# A Minibinder for an Activator of Hsp90 ATPase Homologue 1/2-like Domain

The target is the activator of Hsp90 ATPase homologue 1/2-like C-terminal domain-containing protein.

Target sequence: MSTEQYTLTMSREFDAPREKVFEAWMEPDKLTRWFGPAEVDAPREQIIVEPRVGGIWQVVMVWSDENGEQSAPIEATISELNSPALLVAQAKAAPDADHEYEEMHLEFEDLNGRTRMNLKQGPFASEEWVEMTRDGWGTSFDKLDALLAG

Starting binder sequence: MSAVERIAWVAAMSGGPVTEALQEILKILKDTDVSKFQLDFDGSWRIAAKMTEEQVEAVREYVGERETMTVEPAEDGLFDVTVEYRPPQ

The predicted pose of the binder on its target:
């Protein structure tokens, strides 16, 4: 049985201070405006963020196709929180996984009033899955760019 | 973004409900229109698509004790397929 695990690592710069980028991840009124790739919505009433270690970070993603409305939940627990520099959240892995948790690790570096956001996420089952996830984040972060510019 | 790319991203972000079987099925279906995709908070999932016979055979390799697969003939030599997963209690 393979034990290979793949990790997504990517960086994105935003023309906004760290406090604003961090708020966009932690405030439900912001999350609902940008979270999810193109054509995916995050309804405000289904977002829960408890801003503390051990708190819930939850979003339900919703989209429509020719066969009806589709949805998928994210239910994570904040494992590390150091505003405005660090957010780490973990979700339980599937029952058949060889690991207990899947993690999203976000660092926010100050670039003299701009922000470099460093994302590390995983494990994933394959490099192809990592690549697809990176592409989806690209369109989601384009929405975040637009939010921060306004 | 294609339907499969959207589903893959959503699945990756959902984490816990995404079993190895679902991950492999999504790879087999990467160029296929998926007609139903649902993950639930209880860890169950369902995926449906029109598949070629080759895809049906490939997907069947990932159907074990907790998955249920239905296959019905469809037009043009394709098959209407649904795979459902029931998590352990």
């Amino acid at each position: 049985m393979s034990t290979e695990q793949y990790t997504l690592t990517m960086s994105r710069e935003f023309d906004a201070p760290r406090e604003k980028v961090f708020e966009a991840w932690m405030e439900p009124d912001k999350l609902t405006r940008w979270f999810g790739p193109a054509e995916v919505d995050a309804p405000r009433e289904q977002i829960i963020v408890e801003p503390r270690v051990g708190g819930i970070w939850q979003v339900v993603m919703v989209w429509s196709d020719e066969n009806g409305e589709q949805s998928a939940p994210i239910e994570a627990t904040i494992s590390e929180l150091n505003s405005p520099a660090l957010l780490v959240a973990q979700a339980k892995a599937a029952p058949d996984a060889d690991h207990e948790y899947e993690e999203m690790h976000l660092e926010f570096e100050d670039l003299n009033g701009r922000t470099r956001m460093n994302l590390k996420q995983g494990p994933f089952a394959s490099e192809e899955w990592v690549e697809m996830t990176r592409d989806g984040w690209g369109t989601s972060f384009d929405k975040l760019d637009a939010l921060l510019a306004g | 973004m294609s339907a499969v790319e959207r589903i893959a991203w959503v699945a990756a972000m959902s984490g816990g409900p995404v079993t190895e079987a679902l991950q492999e099925i999504l790879k087999i279906l990467k160029d296929t229109d998926v007609s139903k995709f649902q993950l639930d908070f209880d860890g169950s999932w369902r995926i449906a698509a029109k598949m070629t016979e080759e895809q049906v055979e490939a997907v069947r390799e990932y159907v074990g004790e907790r998955e249920t697969m239905t296959v019905e003939p469809a037009e043009d030599g394709l098959f209407d397929v649904t795979v459902e997963y029931r998590p352990p209690q």

No binding was measured here: the structures and the effects of every mutation are computed by a structure prediction model.

1. The first design carries S14V. Binder residue S14 sits in helix 1, where its side chain hydrogen-bonds to the backbone of the target's P73. The S14V variant is likely to bind the target about as well as the starting design, by prediction, so the start remains the running best. V14 makes only light contact with the target's M61, A72, P73 and I74, and the backbone hydrogen bond from binder E20 to the target's D96 disappears. Valine cannot replace serine's side-chain hydrogen bond, but its nonpolar surface may compensate among these largely nonpolar neighbors.

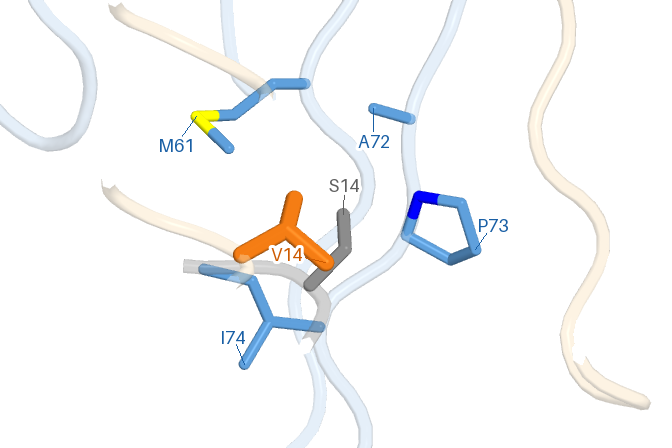
S14V on the binder, with the old side chain in gray, the new one in orange and the target's M61, A72, P73 and I74 in blue. Throughout, dashed lines are the polar contacts of just the one model drawn; the description keeps to bonds found in a majority of the models.

2. The next design combines W9L and K36D. In helix 1, W9 lies against the target's F35, G36, P37, M61, T133, G136 and W137, and its side chain hydrogen-bonds to the backbone of T133. K36, in strand 1, lightly meets the target's E69 and Q70. Looking at W9L with K36D, the predicted call is that the pair does nothing to binding, and the running best is unchanged. L9 now rests against the target's M132, D135 and G136, while D36 keeps a light contact with Q70. Nearby, binder Q38 gains a hydrogen bond to the target's S71, but binder A8 loses M132 and binder L26 loses W129. Leucine is smaller than tryptophan and has no hydrogen-bonding side chain, so gains elsewhere may be covering its losses. The pair does not show what either mutation does alone.

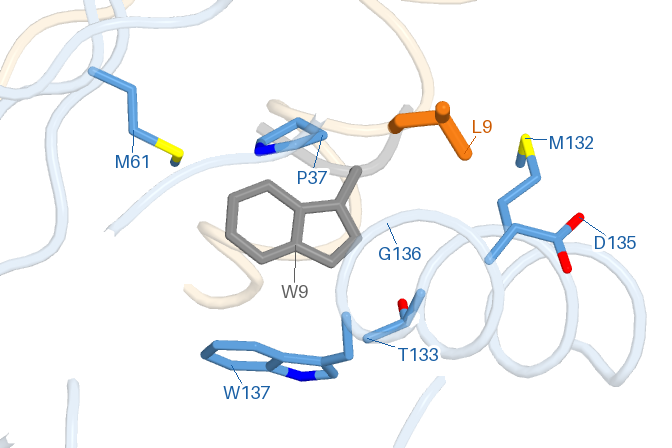
W9L on the binder, with the target's P37, M61, M132, T133, D135, G136 and W137.

3. K36I is now tried alone. The lysine in strand 1 has only its light contacts with the target's E69 and Q70. The binder with K36I should bind the target as avidly as the running best, according to the prediction, and the starting design still stands. I36 touches only Q70, again lightly. Losing a positive charge near the acidic E69 carries no predicted cost, probably because lysine was making little use of it.

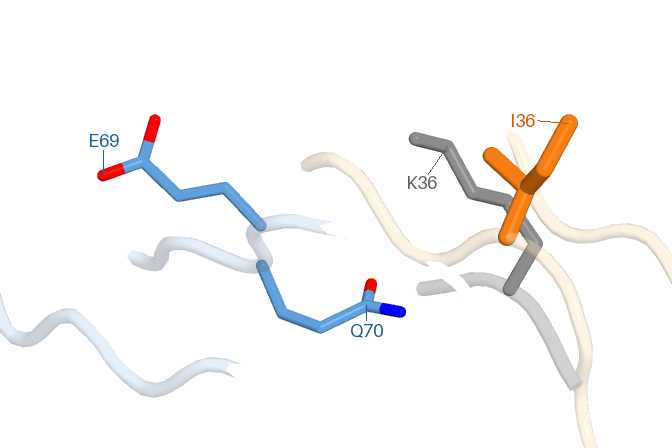
K36I on the binder, with the target's E69 and Q70.

4. This design brings together R6Y and A8K, both in helix 1. R6 forms a salt bridge with the target's E39 and lies against V40 and W63; A8 rests against the target's M132. The R6Y, A8K variant is likely to bind the target more avidly than the running best, in the model's estimate, and it becomes the new running best. Y6 contacts the target's P37 and V40, and its side chain hydrogen-bonds to the backbone of A38. K8 forms a salt bridge with the target's E128 and also covers W129 and M132. Binder E5 gains contact with M132. A lysine opposite an acidic residue is a natural charge match, but the two mutations arrive together and the gain cannot be assigned to either.

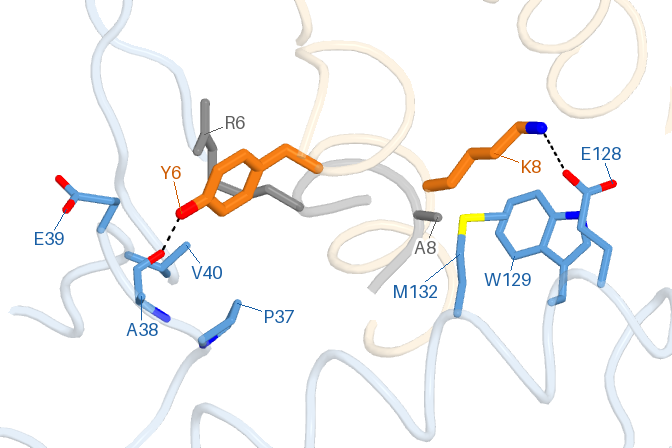
R6Y and A8K on the binder, with the target's P37, A38, E39, V40, E128, W129 and M132.

5. W9Q returns to position 9. In the running best, W9 contacts the target's G36, P37, M61, T133 and G136, and its side chain hydrogen-bonds to the backbone of T133. For W9Q, the predicted call is that it does nothing to binding, so tryptophan stays. Q9 retains only G136. Around it, binder Y6 and I7 reach the target's W63 and binder A12 reaches T133, while binder V10, A12 and M13 lose A72, F124 and I74 respectively. Glutamine offers far less nonpolar surface than tryptophan, and the new contacts nearby may make up for that.

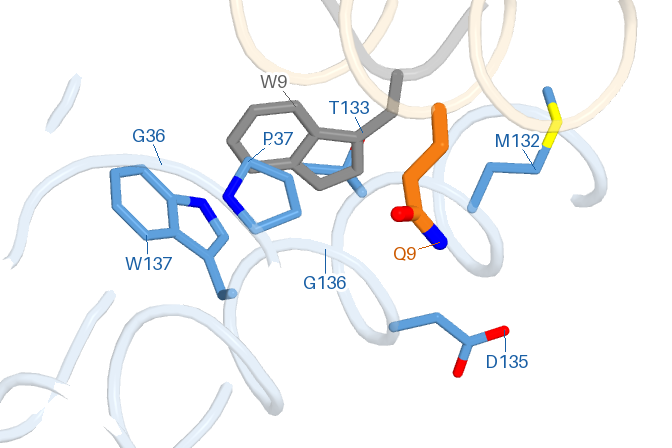
W9Q on the binder, with the target's G36, P37, M132, T133, D135, G136 and W137.

6. F37Q changes an aromatic residue in strand 1. F37 lies against the target's W63, and its backbone hydrogen-bonds to Q70. The binder with F37Q should bind the target far less avidly than the running best, as computed, and the mutation is dropped. The model no longer settles on a reliable placement for the binder, so no contacts can be read for Q37. The likely problem is the exchange of a nonpolar ring for a polar amide beside the target's tryptophan.

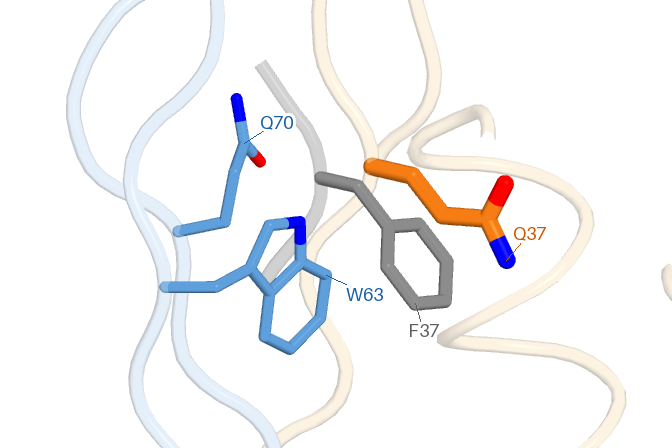
F37Q on the binder, with the target's W63 and Q70.

7. A12G removes a methyl group from the middle of helix 1. A12 rests against the target's F124 and W129. The A12G variant is likely to bind the target more avidly than the running best, on prediction, and it is carried forward. The backbone of G12 now hydrogen-bonds to the target's Q121. Binder W9 shifts too, gaining M132, D135 and T139 while losing G36, M61 and its hydrogen bond to the backbone of T133. With no side chain at position 12, the helix may be able to sit closer to the target here.

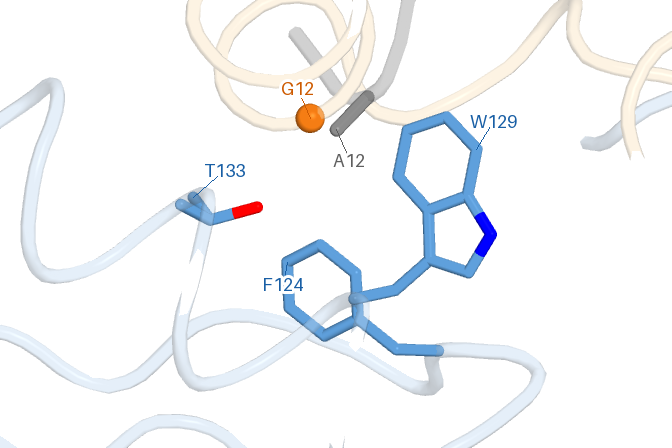
A12G on the binder, with the target's F124, W129 and T133.

8. G12L places a large side chain at the same position. G12 contributes its backbone hydrogen bond to the target's Q121. Looking at G12L, the predicted call is that it greatly reduces binding, and glycine is retained. The binder's placement becomes unreliable, leaving no contacts to interpret. Leucine is nonpolar, as are several target residues nearby, so its bulk is the more likely difficulty.

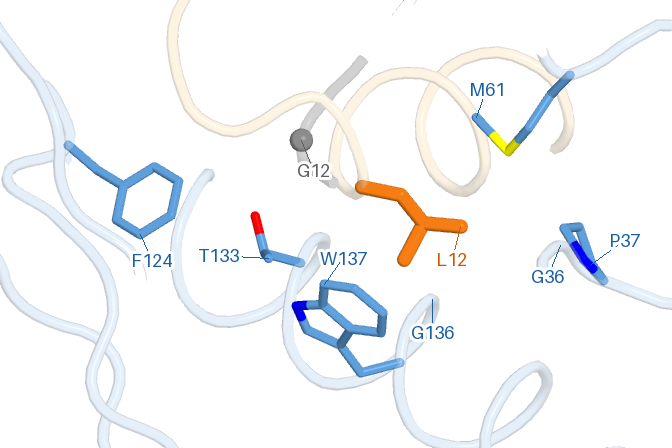
G12L on the binder, with the target's G36, P37, M61, F124, T133, G136 and W137.

9. Two loop mutations follow, G16E and D33E. The backbone of G16 hydrogen-bonds to the backbone of the target's A94 and also to E102; D33 has no steady contact with the target. The binder with G16E and D33E should bind the target far less avidly than the running best, the model predicts, so neither is kept. E16 is left with a light contact to the target's K92, and both of G16's hydrogen bonds are gone. E33 lightly meets N67. Binder Y6 gains W63, and binder F37 exchanges its side-chain contact with Q70 for a backbone hydrogen bond to it. A bulky, charged side chain may not fit where glycine sat close to the target, though the pair leaves the blame unproven.

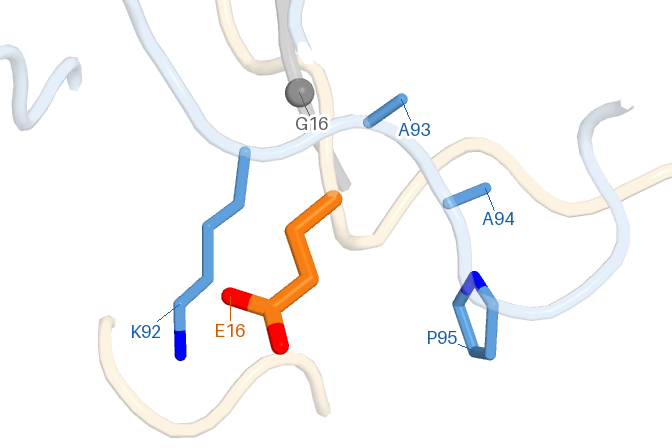
G16E on the binder, with the old binder laid onto the new pose and the target's K92, A93, A94 and P95.

10. G12S tests a small polar side chain at position 12, where the glycine backbone hydrogen-bonds to the target's Q121. The G12S variant is likely to bind the target less avidly than the running best, by computation, and glycine stays. S12 lightly meets the target's Q121, F124, W129 and T133, but the backbone hydrogen bond is lost. Binder W9 regains G36 and M61 while losing D135 and T139; binder Y6 gains P37 as binder V10 loses it. Even a small side chain may hold the helix away from Q121.

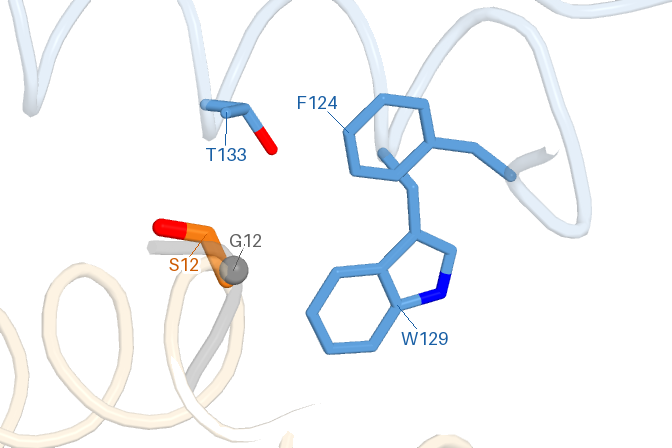
G12S on the binder, with the target's F124, W129 and T133.

11. M13G strips the side chain from the next residue of helix 1. M13 lies against the target's F35, G36, P37, M61, G136 and W137, and its backbone hydrogen-bonds to Q121. For M13G, the predicted call is that it greatly reduces binding, so methionine is kept. The binder no longer has a dependable placement. Glycine cannot supply the broad nonpolar contact that methionine makes with these residues, which probably accounts for the loss.

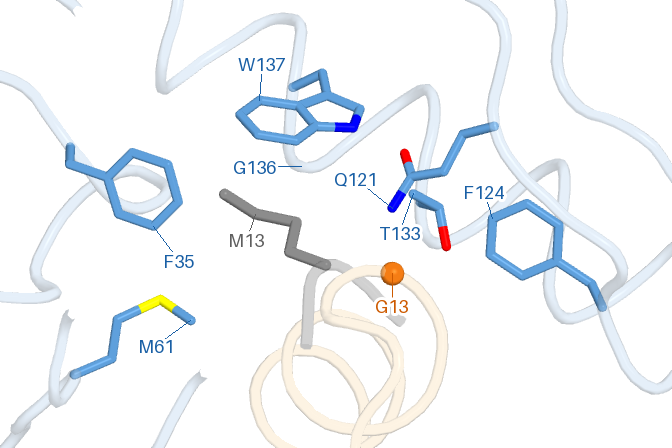
M13G on the binder, with the target's F35, M61, Q121, F124, T133, G136 and W137.

12. Y6R restores the starting residue at position 6 and is paired with D33P. In the running best, the side chain of Y6 hydrogen-bonds to the target's E39, while D33, in its loop, has no steady contact. The binder with Y6R and D33P should bind the target more avidly than the running best, in the prediction, and it takes over that place. R6 forms a salt bridge with the target's E39, hydrogen-bonds through its side chain to the backbone of A38, and covers V40 and W63. P33 rests against N67. Arginine's positive charge suits the acidic E39, but D33P may share in the gain.

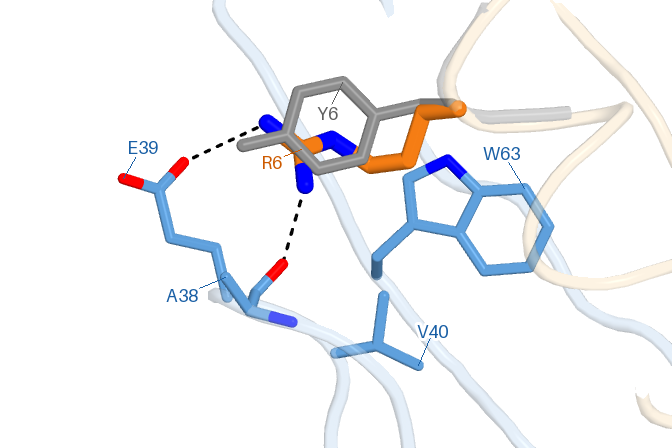
Y6R on the binder, with the target's A38, E39, V40 and W63.

13. This design joins V18A, in a loop, with L39K, in strand 1. V18 lies against the target's W129. L39 shares a backbone-to-backbone hydrogen bond with S71 and covers A72 and P73. The V18A, L39K variant is likely to bind the target far less avidly than the running best, by the model's reckoning, and both mutations are discarded. A18 has only light contact with A94 and W129, whereas K39 keeps all the contacts of L39. Elsewhere, binder R6 loses its hydrogen bond to A38, binder M13 its backbone bond to Q121, and binder L26 its contact with W129. Alanine's smaller nonpolar surface may weaken the hold on W129, but the effects of the two mutations cannot be separated.

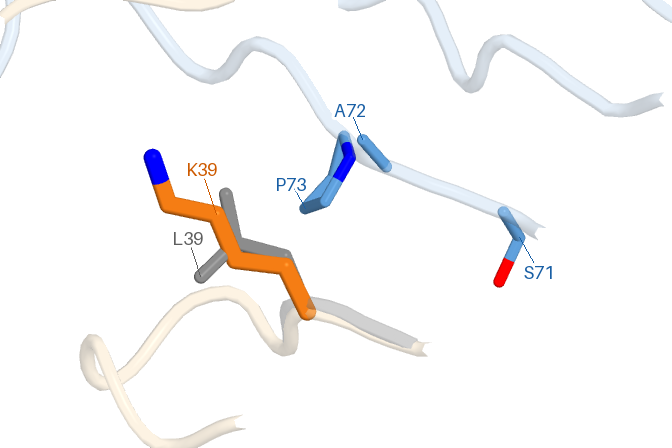
L39K on the binder, with the target's S71, A72 and P73.

14. S14L revisits position 14 in helix 1. In this running best, S14 only lightly meets the target's M61, P73, I74 and A91. Looking at S14L, the predicted call is that it greatly reduces binding, and serine remains. L14 makes fuller contact with M61, A72 and I74, yet binder R6 loses its hydrogen bond to A38 and binder Q23 loses W129. Leucine's greater size may disturb the fit around it, since its own contacts give no sign of the large loss.

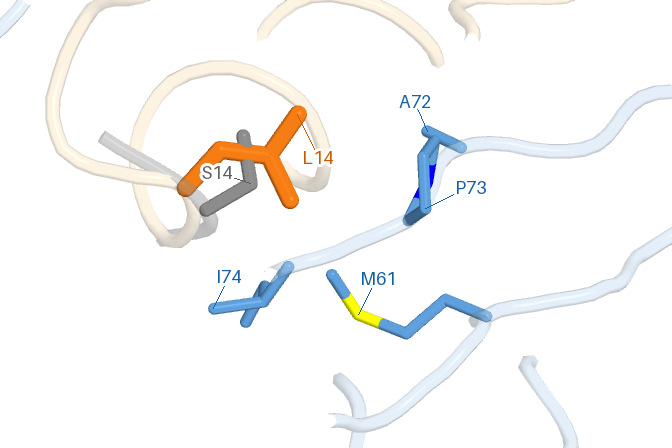
S14L on the binder, with the target's M61, A72, P73 and I74.

15. V34N and P88E alter two loop positions. The backbone of V34 hydrogen-bonds to the target's Q70, and P88 lightly meets P95. The binder with V34N and P88E should bind the target far less avidly than the running best, as modelled, so both are rejected. Neither new residue can be placed reliably. The earlier contacts do not explain so large a loss, and the pair does not reveal which mutation matters more.

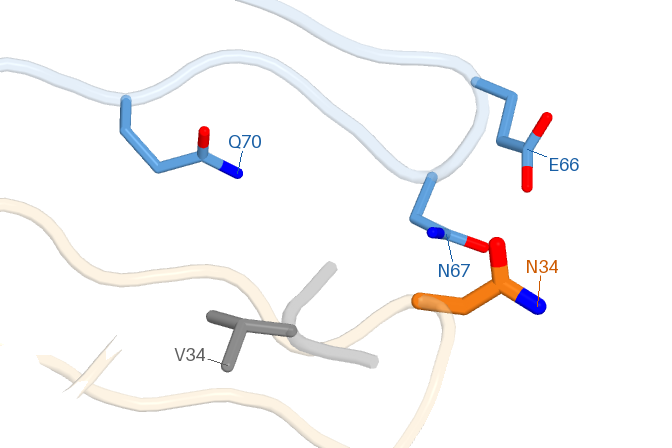
V34N on the binder, with the variant laid onto the earlier design's pose and the target's E66, N67 and Q70.

16. K8A and S14N change two positions in helix 1. K8 forms a salt bridge with the target's E128 and covers W129 and M132; S14 keeps its light contacts with M61, P73, I74 and A91. The K8A, S14N variant is likely to bind the target far less avidly than the running best, on the computed result, and neither mutation is kept. A8 still meets W129 and M132 but has no charge to pair with E128. N14 gains a side-chain hydrogen bond to the backbone of P73. Binder W9 moves toward G36, M61 and T133, away from M132 and D135, and binder R6 loses A38. The missing salt bridge is a plausible contributor, though S14N may also do harm.

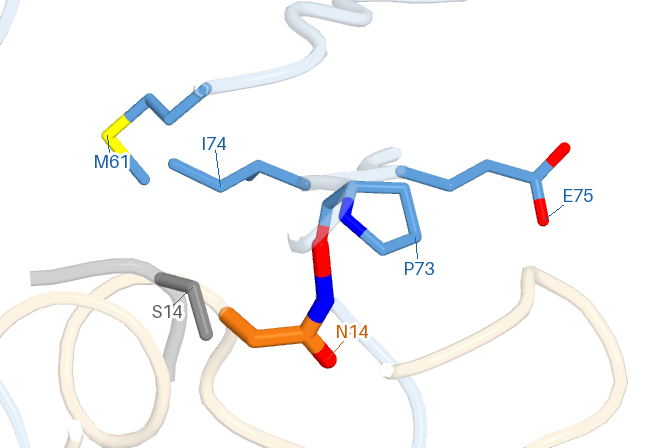
S14N on the binder, with the target's M61, P73, I74 and E75.

17. W9Q is tried again, now in a changed setting. W9 lies against the target's P37, M132, D135, G136 and T139, without its former hydrogen bond to T133. For W9Q, the predicted call is that it enhances binding, and Q9 enters the running best. It keeps contact with M132 and G136. Binder P17 gains A94 and binder E20 gains M1, while binder Y85 loses P95. The contacts do not clearly explain the improvement: position 9 itself touches less of the target than before.

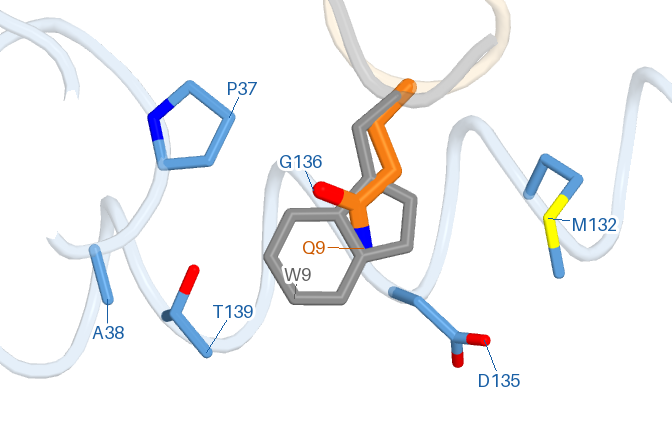
W9Q on the binder, with the target's P37, A38, M132, D135, G136 and T139.

18. V34A and F37E are tested together. The backbone of V34 hydrogen-bonds to the target's Q70. F37 lies against W63 and Q70 and shares a backbone-to-backbone hydrogen bond with S71. The binder with V34A and F37E should bind the target far less avidly than the running best, the prediction says, and it is set aside. The binder's placement is again unreliable, so neither new residue has contacts to read. A charged glutamate is a poor substitute for an aromatic ring beside W63, although V34A may add to the damage.

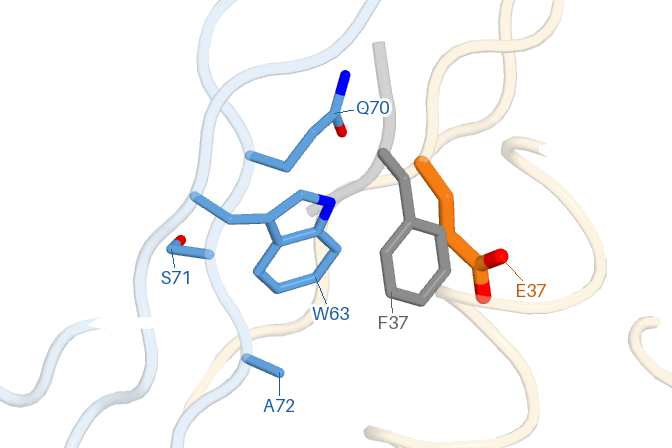
F37E on the binder, with the target's W63, Q70, S71 and A72.

The best design overall is the one that gained W9Q in the second attempt. Relative to the start it carries A8K, W9Q, A12G and D33P, with arginine back at position 6, and it is predicted to bind far better than the starting design.

Final binder sequence: MSAVERIKQVAGMSGGPVTEALQEILKILKDTPVSKFQLDFDGSWRIAAKMTEEQVEAVREYVGERETMTVEPAEDGLFDVTVEYRPPQ

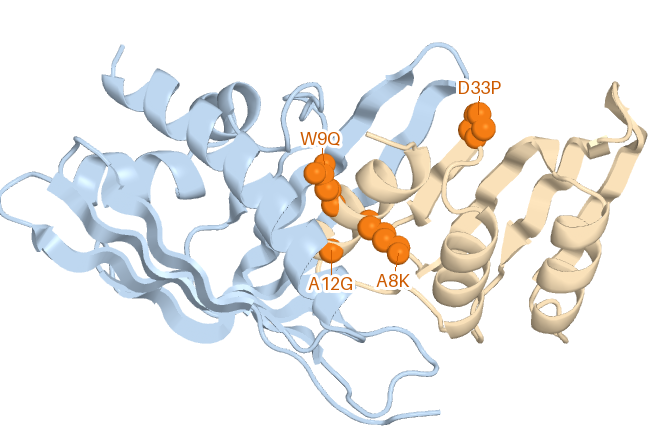
The whole final complex, with the target in pale blue, the binder in pale orange and the side chains that differ from the start as orange spheres.

What the predictions favor for this target is a closely fitted helix 1 supported by strand 1. Position 13 needs a sizeable nonpolar side chain, such as methionine, to meet the target's F35, P37, M61 and W137. Position 12 favors glycine, whose backbone reaches Q121; alanine, serine and leucine all fare worse. Position 37 favors an aromatic residue against W63, and both designs that put a polar or charged side chain there fail in the prediction, one of them alongside a second mutation.

Charge helps where the target offers its opposite. Lysine at position 8 can pair with E128, and arginine at position 6 lies close to E39 and the backbone of A38. Both belong to favorable designs, but always with another mutation, so their separate value remains uncertain.

Position 14 is best kept small: serine serves well, valine is neutral in the starting design, and leucine is strongly unfavorable later. Position 9 depends on its setting, with glutamine first neutral and then favorable. Position 36 has little influence, as isoleucine alone changes nothing.

The loops call for caution. Glycine at 16, valine at 18 and 34, and proline at 88 are safest left alone, as is leucine at 39 in strand 1, although the evidence for each comes from paired mutations. The main things to avoid are bulk at position 12, loss of nonpolar surface at 13 or 37, and the assumption that more contacts at one residue mean a better binder.